# Side-chain swaps in a minibinder against a phage cyclic nucleotide-binding domain protein

Target sequence: MNDLELPAYVSREQVQRLQSEMAVMPQAELVTEHQFSPGMYMRKVFRPAGTLIVGKVHKKPHFFLCAKGTIIAWTEGGMKRLEAGDIVESQPGTKRVTLAVTDAIGITIHRTDLTDLDEIEAELIEPDMTALFDSNNKLKVTVNELIGELV

Starting binder sequence: ETKEQEKEVTAKALKVLALIGEVLDAKENSDIVSPETIAEKVRVFKAAYASLVRSLRKAGGRVVAW

A model of the two together, with the target as the first chain:
């Protein structure tokens, strides 16, 4: 099988470099929904076609499901083209870049007993003092103040 | 047209990611690759990124650095 057998290797450092270039641009806040069931948390993110996302690094494994459309994902594990219905497992320490080829819906599925978003982020996400977004995918107040400084 | 804009953004995003890879590879081989070559690869990467940003805005696409 030689379709994507030679994927572009995308290291965590490579993704971090891209993130730093993206971070100085106006950011979009994507529509995000949260659902809870005992021991499980799902985060659903609506992605307009052409949306380029660099994700946060997780401390625990989780699933990523493409529920609608087409999403290309790049990680240290290579490039994956995800169509509706495709599911991949993400390992701890993975930093991911995704591109919505179409309007798309991505869902991450996590094991947790917590229901408070800030507590969930503390449990599941590697700390990053420079992160632009809070646990609800909203721009942090501090980031908004820095951007507004240009007025 | 919208379909043309989506194809353009997709192609440019793939190009930017490939160029970042080239920059990182060049830096890892800095004992062989000259500083001038590394600087040129950085310039090419940043030009491609600027082009992607223009296409994203025309297509209504978005940038999210979570």
């Amino acid at each position: 099988m030689n379709d994507l057998e030679l994927p572009a290797y995308v290291s965590r450092e490579q993704v971090q470099r891209l993130q730093s270039e993206m971070a100085v641009m106006p950011q979009a806040e994507l529509v995000t929904e949260h659902q809870f069931s005992p021991g499980m948390y799902m985060r659903k993110v609506f992605r307009p076609a052409g949306t380029l996302i660099v994700g946060k690094v997780h401390k625990k494994p989780h699933f990523f499901l493409c529920a609608k459309g087409t999403i290309i994902a790049w990680t240290e594990g290579g490039m994956k083209r995800l169509e509706a219905g495709d599911i991949v497992e993400s390992q701890p320490g993975t930093k991911r870049v995704t591109l919505a080829v179409t309007d798309a819906i991505g869902i991450t599925i996590h094991r947790t007993d917590l229901t408070d978003l800030d507590e969930i982020e503390a449990e599941l996400i590697e700390p990053d003092m420079t992160a632009l977004f809070d646990s609800n995918n909203k721009l942090k107040v501090t980031v908004n103040e820095l951007i507004g400084e240009l007025v | 047209e919208t379909k043309e804009q989506e194809k353009e953004v997709t192609a440019k995003a793939l190009k930017v990611l490939a160029l970042i890879g080239e920059v990182l590879d060049a830096k890892e081989n800095s004992d062989i690759v000259s500083p001038e070559t590394i600087a040129e690869k950085v310039r090419v990467f940043k030009a491609a990124y600027a082009s992607l940003v223009r296409s994203l805005r025309k297509a209504g696409g978005r940038v999210v650095a979570w």

The target was a cyclic nucleotide-binding domain-containing protein from an uncultured Caudovirales phage. The site spanned a target helix, around Glu13 to Ala23, and strands carrying Leu52, Val54 and Trp74. The 66-residue binder covered it with two helices and a short C-terminal strand, which paired with the backbone of target Leu52 and Val54.

All structures and changes in binding described here were computed, with nothing measured at the bench. Each variant was made from, and compared with, the best design so far, called the working design.

## The connecting loop and the first helix

Predicted affinity fell with p.Gly61Thr. Binder Gly61, in the loop before the strand, only grazed target Ala49 and Gly50, and the variant could not be placed reliably. Glycine allows backbone angles that threonine resists, and the loop may have needed them.

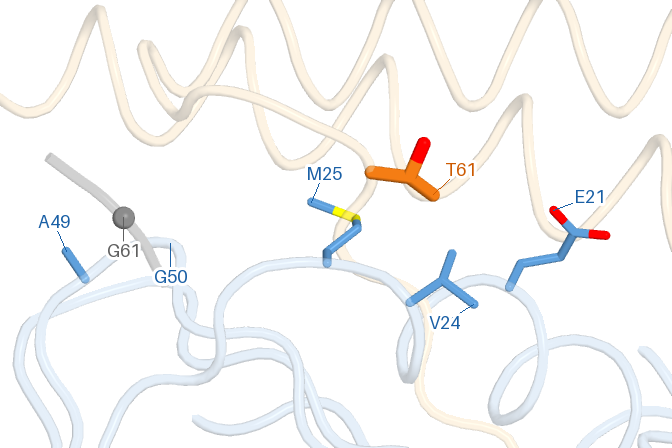
The p.Gly61Thr variant laid onto the earlier pose near target Ala49 and Gly50, with the old residue gray, the new one orange and target residues blue. The close-ups each come from a single predicted structure, whose polar contacts are dashed; only those that persist from model to model count as bonds in the text.

The swap p.Leu24Asn left predicted affinity about level and was not kept. In the first helix, binder Leu24 had rested against target Glu13 and Gln14, whereas asparagine met target Tyr9 and hydrogen-bonded to its backbone. Losses elsewhere, including binder Phe45 against target Glu21, may have offset that bond.

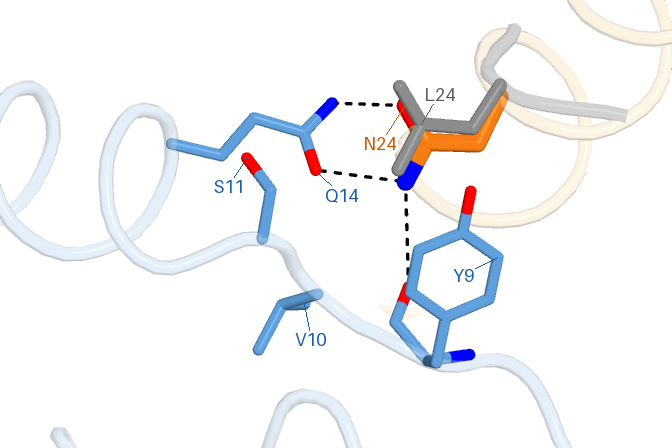
The p.Leu24Asn swap near target Tyr9 and Gln14, with the old binder laid onto the new pose.

A turn earlier, p.Gly21Thr brought a predicted loss. Binder Gly21 had just brushed target Gln14. No dependable pose emerged for threonine, but an added side chain might have disturbed how the helix settled.

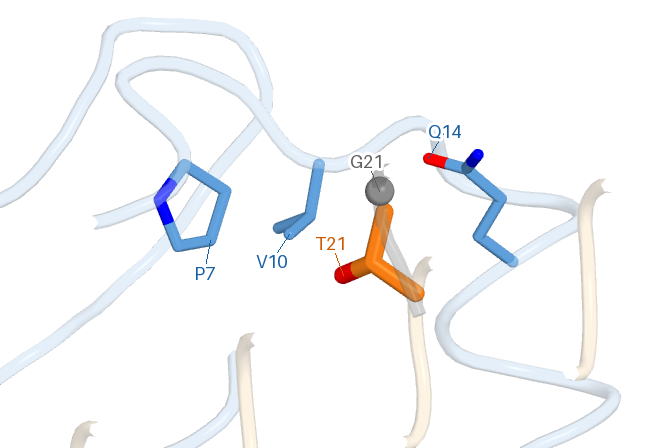
The p.Gly21Thr swap beside target Pro7, Val10 and Gln14.

The modelled interface deteriorated with p.Ile20Leu. Binder Ile20 had nestled against target Gln14 and Leu18, while leucine's placement was uncertain. Since both are hydrophobic and equal in size, the position of the branch probably mattered.

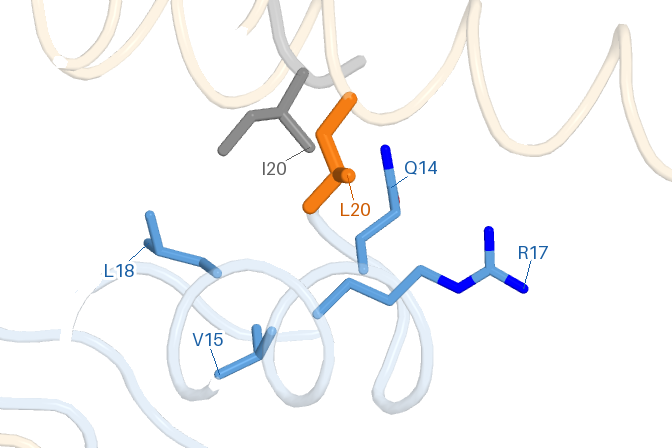
The p.Ile20Leu swap with target Gln14, Arg17 and Leu18.

## The paired strand

The swap p.Val64Phe was expected to hurt. Binder Val64 had made backbone hydrogen bonds with target Leu52 and Val54, its side chain lying among target Ala28, Leu30, Ile53 and Phe133. The variant gave no trustworthy pose, though a ring was plausibly too bulky for that hydrophobic pocket.

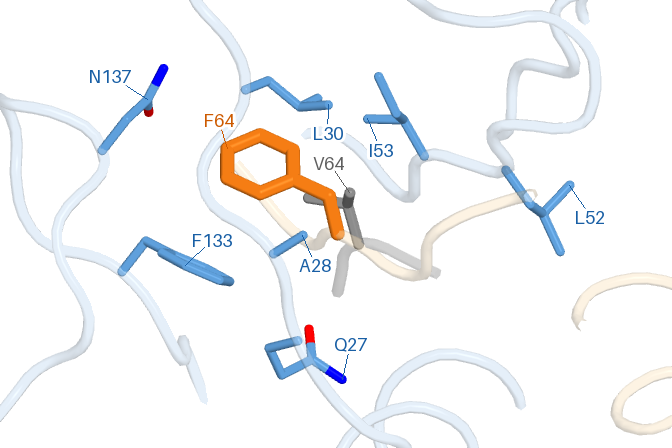
The p.Val64Phe swap among target Ala28, Leu30, Ile53 and Phe133.

Next door, p.Val63Leu lowered predicted affinity. Binder Val63 had leaned on target Met22 and Met25 while pairing its backbone with target Ala28. Leucine's contacts were unresolved, but its greater length and weaker preference for strands could each have contributed.

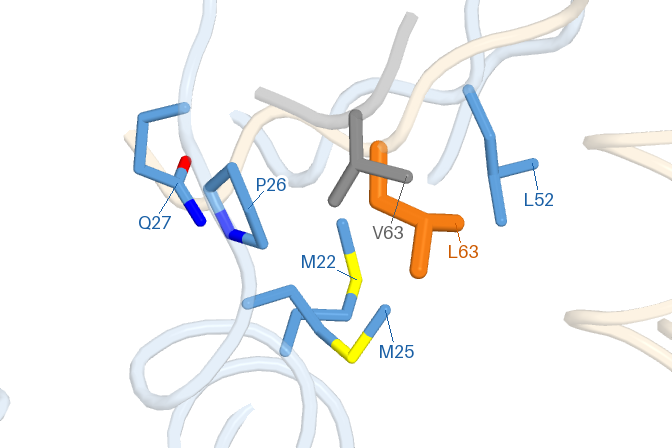
The p.Val63Leu swap beside target Met22 and Met25.

## Along the first helix

With p.Leu17Gln, predicted affinity fell. Binder Leu17 had lain against target Trp74, its backbone hydrogen-bonded to target Gln14. The variant's pose was uncertain, but a polar amide was probably a poorer partner for the aromatic ring.

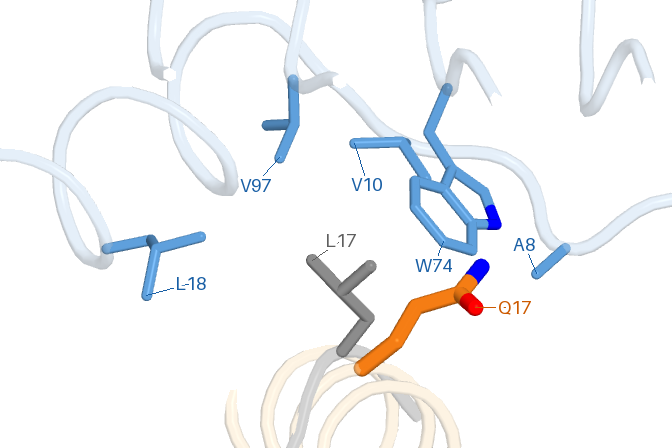
The p.Leu17Gln variant laid onto the earlier pose near target Val10, Leu18 and Trp74.

A predicted loss followed p.Val9Ser, so the starting sequence remained the working design. Binder Val9 had no consistent target partner and the variant could not be positioned with confidence, leaving the result unexplained by contacts.

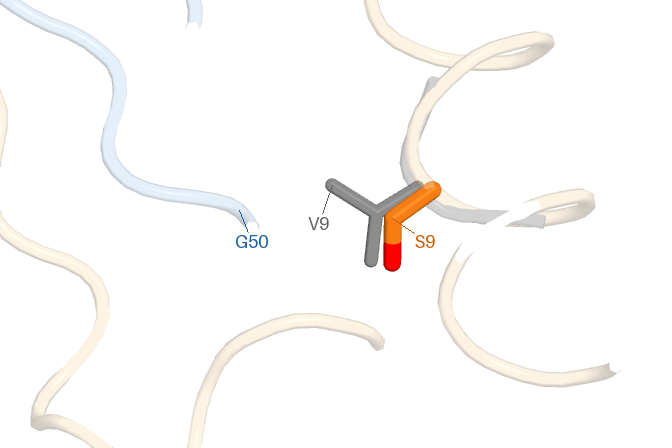
The p.Val9Ser variant laid onto the earlier pose, with target Gly50.

Predicted affinity rose sharply with p.Glu6Gln, which entered the working design. Binder Glu6 had only skimmed target Ala49 and Val101, whereas glutamine settled against Val101. Removing the charge while keeping the length likely made it easier to approach this nonpolar patch, because a carboxylate is costly to strip of water.

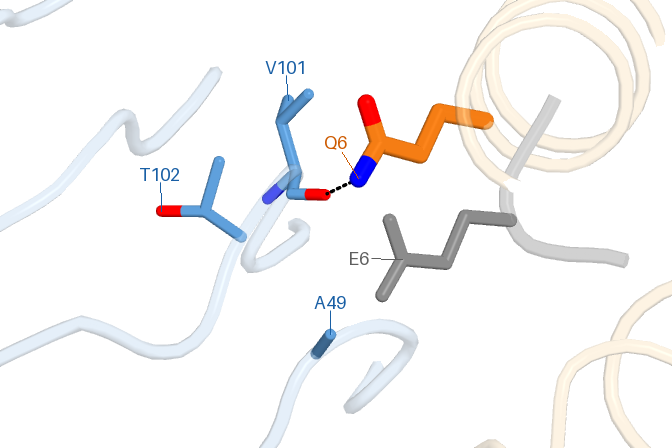
The p.Glu6Gln swap near target Ala49, Val101 and Thr102.

## Around target Met22

The modelled interface deteriorated severely with p.Ala65Leu. At the end of the binder's strand, Ala65 had fitted against target Met22 and Ala23, its backbone hydrogen-bonded to target Gln27. The variant had no reliable placement, and a space suited to a methyl group may simply have been too small for leucine.

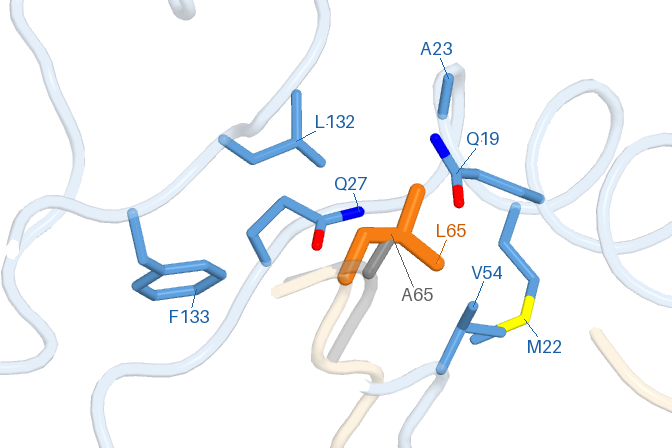
The p.Ala65Leu swap among target Met22, Ala23 and Gln27.

In the second helix, p.Tyr49Gly produced a large predicted loss. Binder Tyr49 had covered target Leu18, Glu21, Met22 and Met25. Although the new pose was uncertain, glycine had no side chain to replace that packing and may also have loosened the helix.

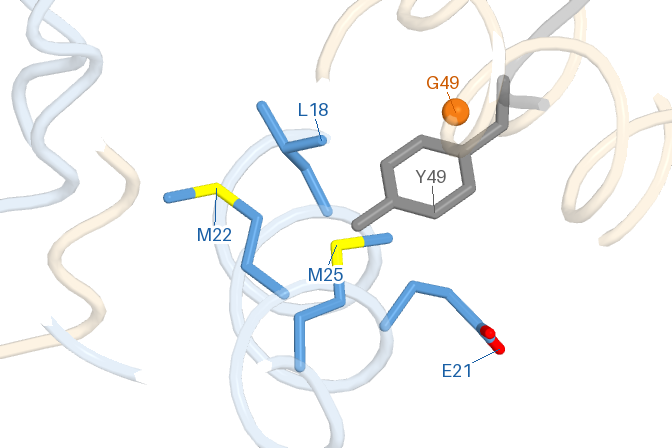
The p.Tyr49Gly swap facing target Leu18, Glu21, Met22 and Met25.

## The chain ends and the target's strands

The swap p.Glu1Met gave a large predicted gain and joined Gln6 in the working design. Binder Glu1 had lacked a stable contact, but methionine lay against target Gly50, where a flexible nonpolar chain could approach the backbone closely. Meanwhile, binder Thr10 reached target Trp74, and binder Leu14 left target Trp74 and Met79, so a shift in helix packing may have contributed.

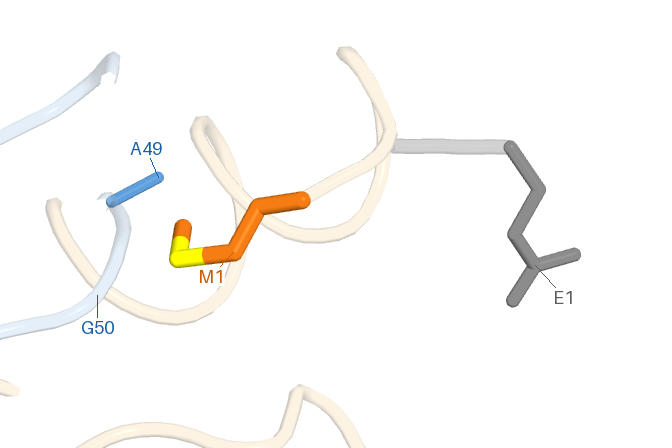
The p.Glu1Met swap near target Ala49 and Gly50, with the old binder laid onto the new pose.

Predicted affinity fell steeply with p.Arg62Ile. Isoleucine kept binder Arg62's backbone bonds to target Gly50 and Leu52 and its packing with target Ala28, but traded target Pro48 for Thr51. Target Ala28 also lost its backbone bond with binder Val63 and its contact with binder Val64. Arginine's long chain may therefore have helped seat the whole strand.

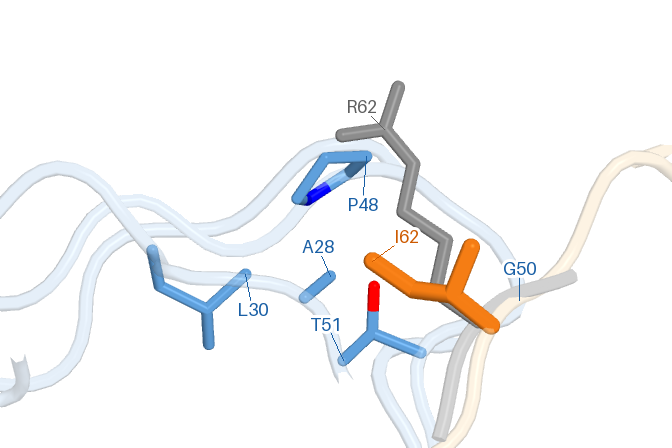
The p.Arg62Ile swap with target Ala28, Pro48 and Thr51.

At the C-terminus, p.Trp66Gln was expected neither to help nor to hurt, and the working design stood. Binder Trp66 had spread across target Val45, Ile53, Gly55, Lys56, Phe133 and Asn137. Glutamine covered less but kept the backbone bond to target Val54, adding hydrogen bonds to target Asn137 and the backbones of Lys56, Leu132 and Phe133. Polar bonding apparently compensated for lost packing.

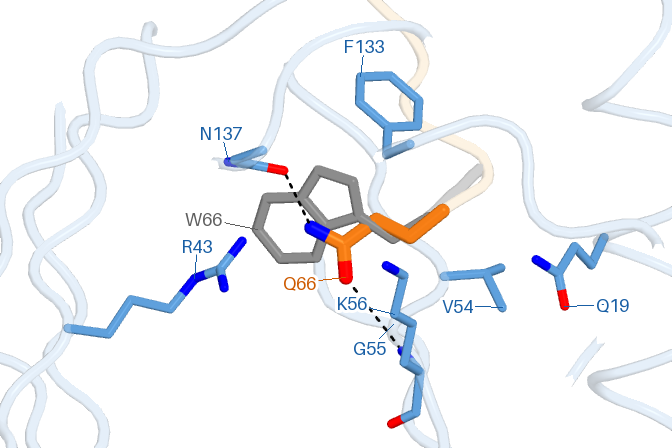
The p.Trp66Gln swap among target Val54, Lys56, Phe133 and Asn137.

## Beside target Gln14 and Met25

The modelled interface deteriorated with p.Gly21Gln. Glutamine pressed against target Gln14, which binder Gly21 had hardly reached. Despite some new contacts elsewhere, binder Thr10 lost target Ile72 and Trp74, and binder Leu17 also lost Trp74. As with threonine, extra bulk here may have unsettled the first helix.

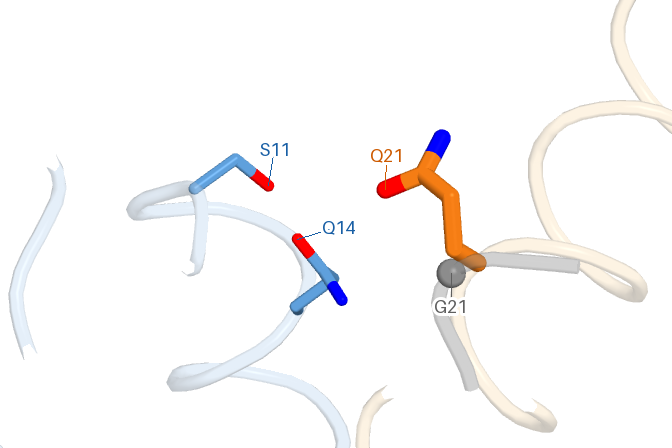
The p.Gly21Gln swap beside target Ser11 and Gln14.

With p.Arg57Phe, predicted affinity rose, and the swap was kept. In the second helix, binder Arg57 had no lasting target partner. Phenylalanine reached target Met25, and neighbouring binder Leu56 gained contact with target Gly50. Aromatic rings pair well with methionine, so this probably extended the hydrophobic cluster around Met25.

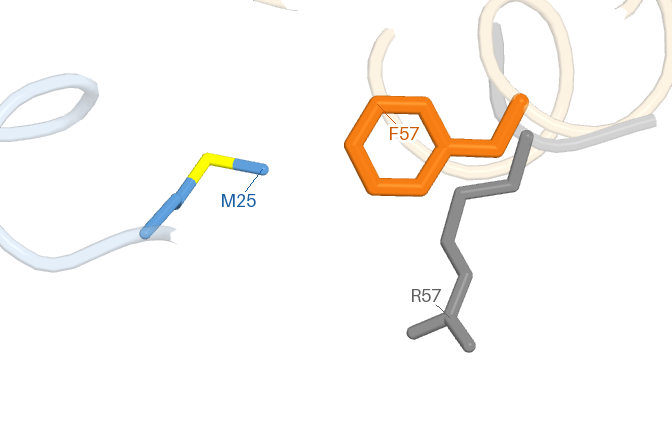
The p.Arg57Phe swap with target Met25.

## The whole interface

The best design carried p.Glu1Met, p.Glu6Gln and p.Arg57Phe. Its interface was modelled with confidence, and its predicted affinity stood far above that of the start.

Final binder sequence: MTKEQQKEVTAKALKVLALIGEVLDAKENSDIVSPETIAEKVRVFKAAYASLVRSLFKAGGRVVAW

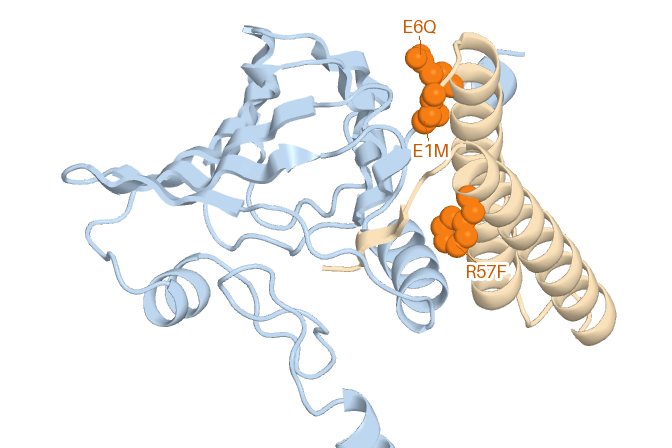
The final complex, with the target pale blue, the binder pale orange and side chains that differ from the start as orange spheres.

The predictions favored a binder strand paired with target Gly50, Leu52 and Val54, carrying a long Arg62, compact Val63 and Val64, and a small Ala65. On the binder's helices, they favored hydrophobic Leu17 against target Trp74, branched Ile20 against target Leu18, and aromatic Tyr49 and Phe57 around target Met25. Near target Gly50 and Val101, uncharged binder Met1 and Gln6 were preferred to glutamate. Binder positions 24 and 66 each tolerated a polar amide.

The changes to avoid in the binder, according to the predictions, were enlarging positions 63 to 65, putting isoleucine at 62 or leucine at 20, making Val9 or Leu17 polar, stripping away Tyr49's side chain, and adding bulk at Gly21 or Gly61.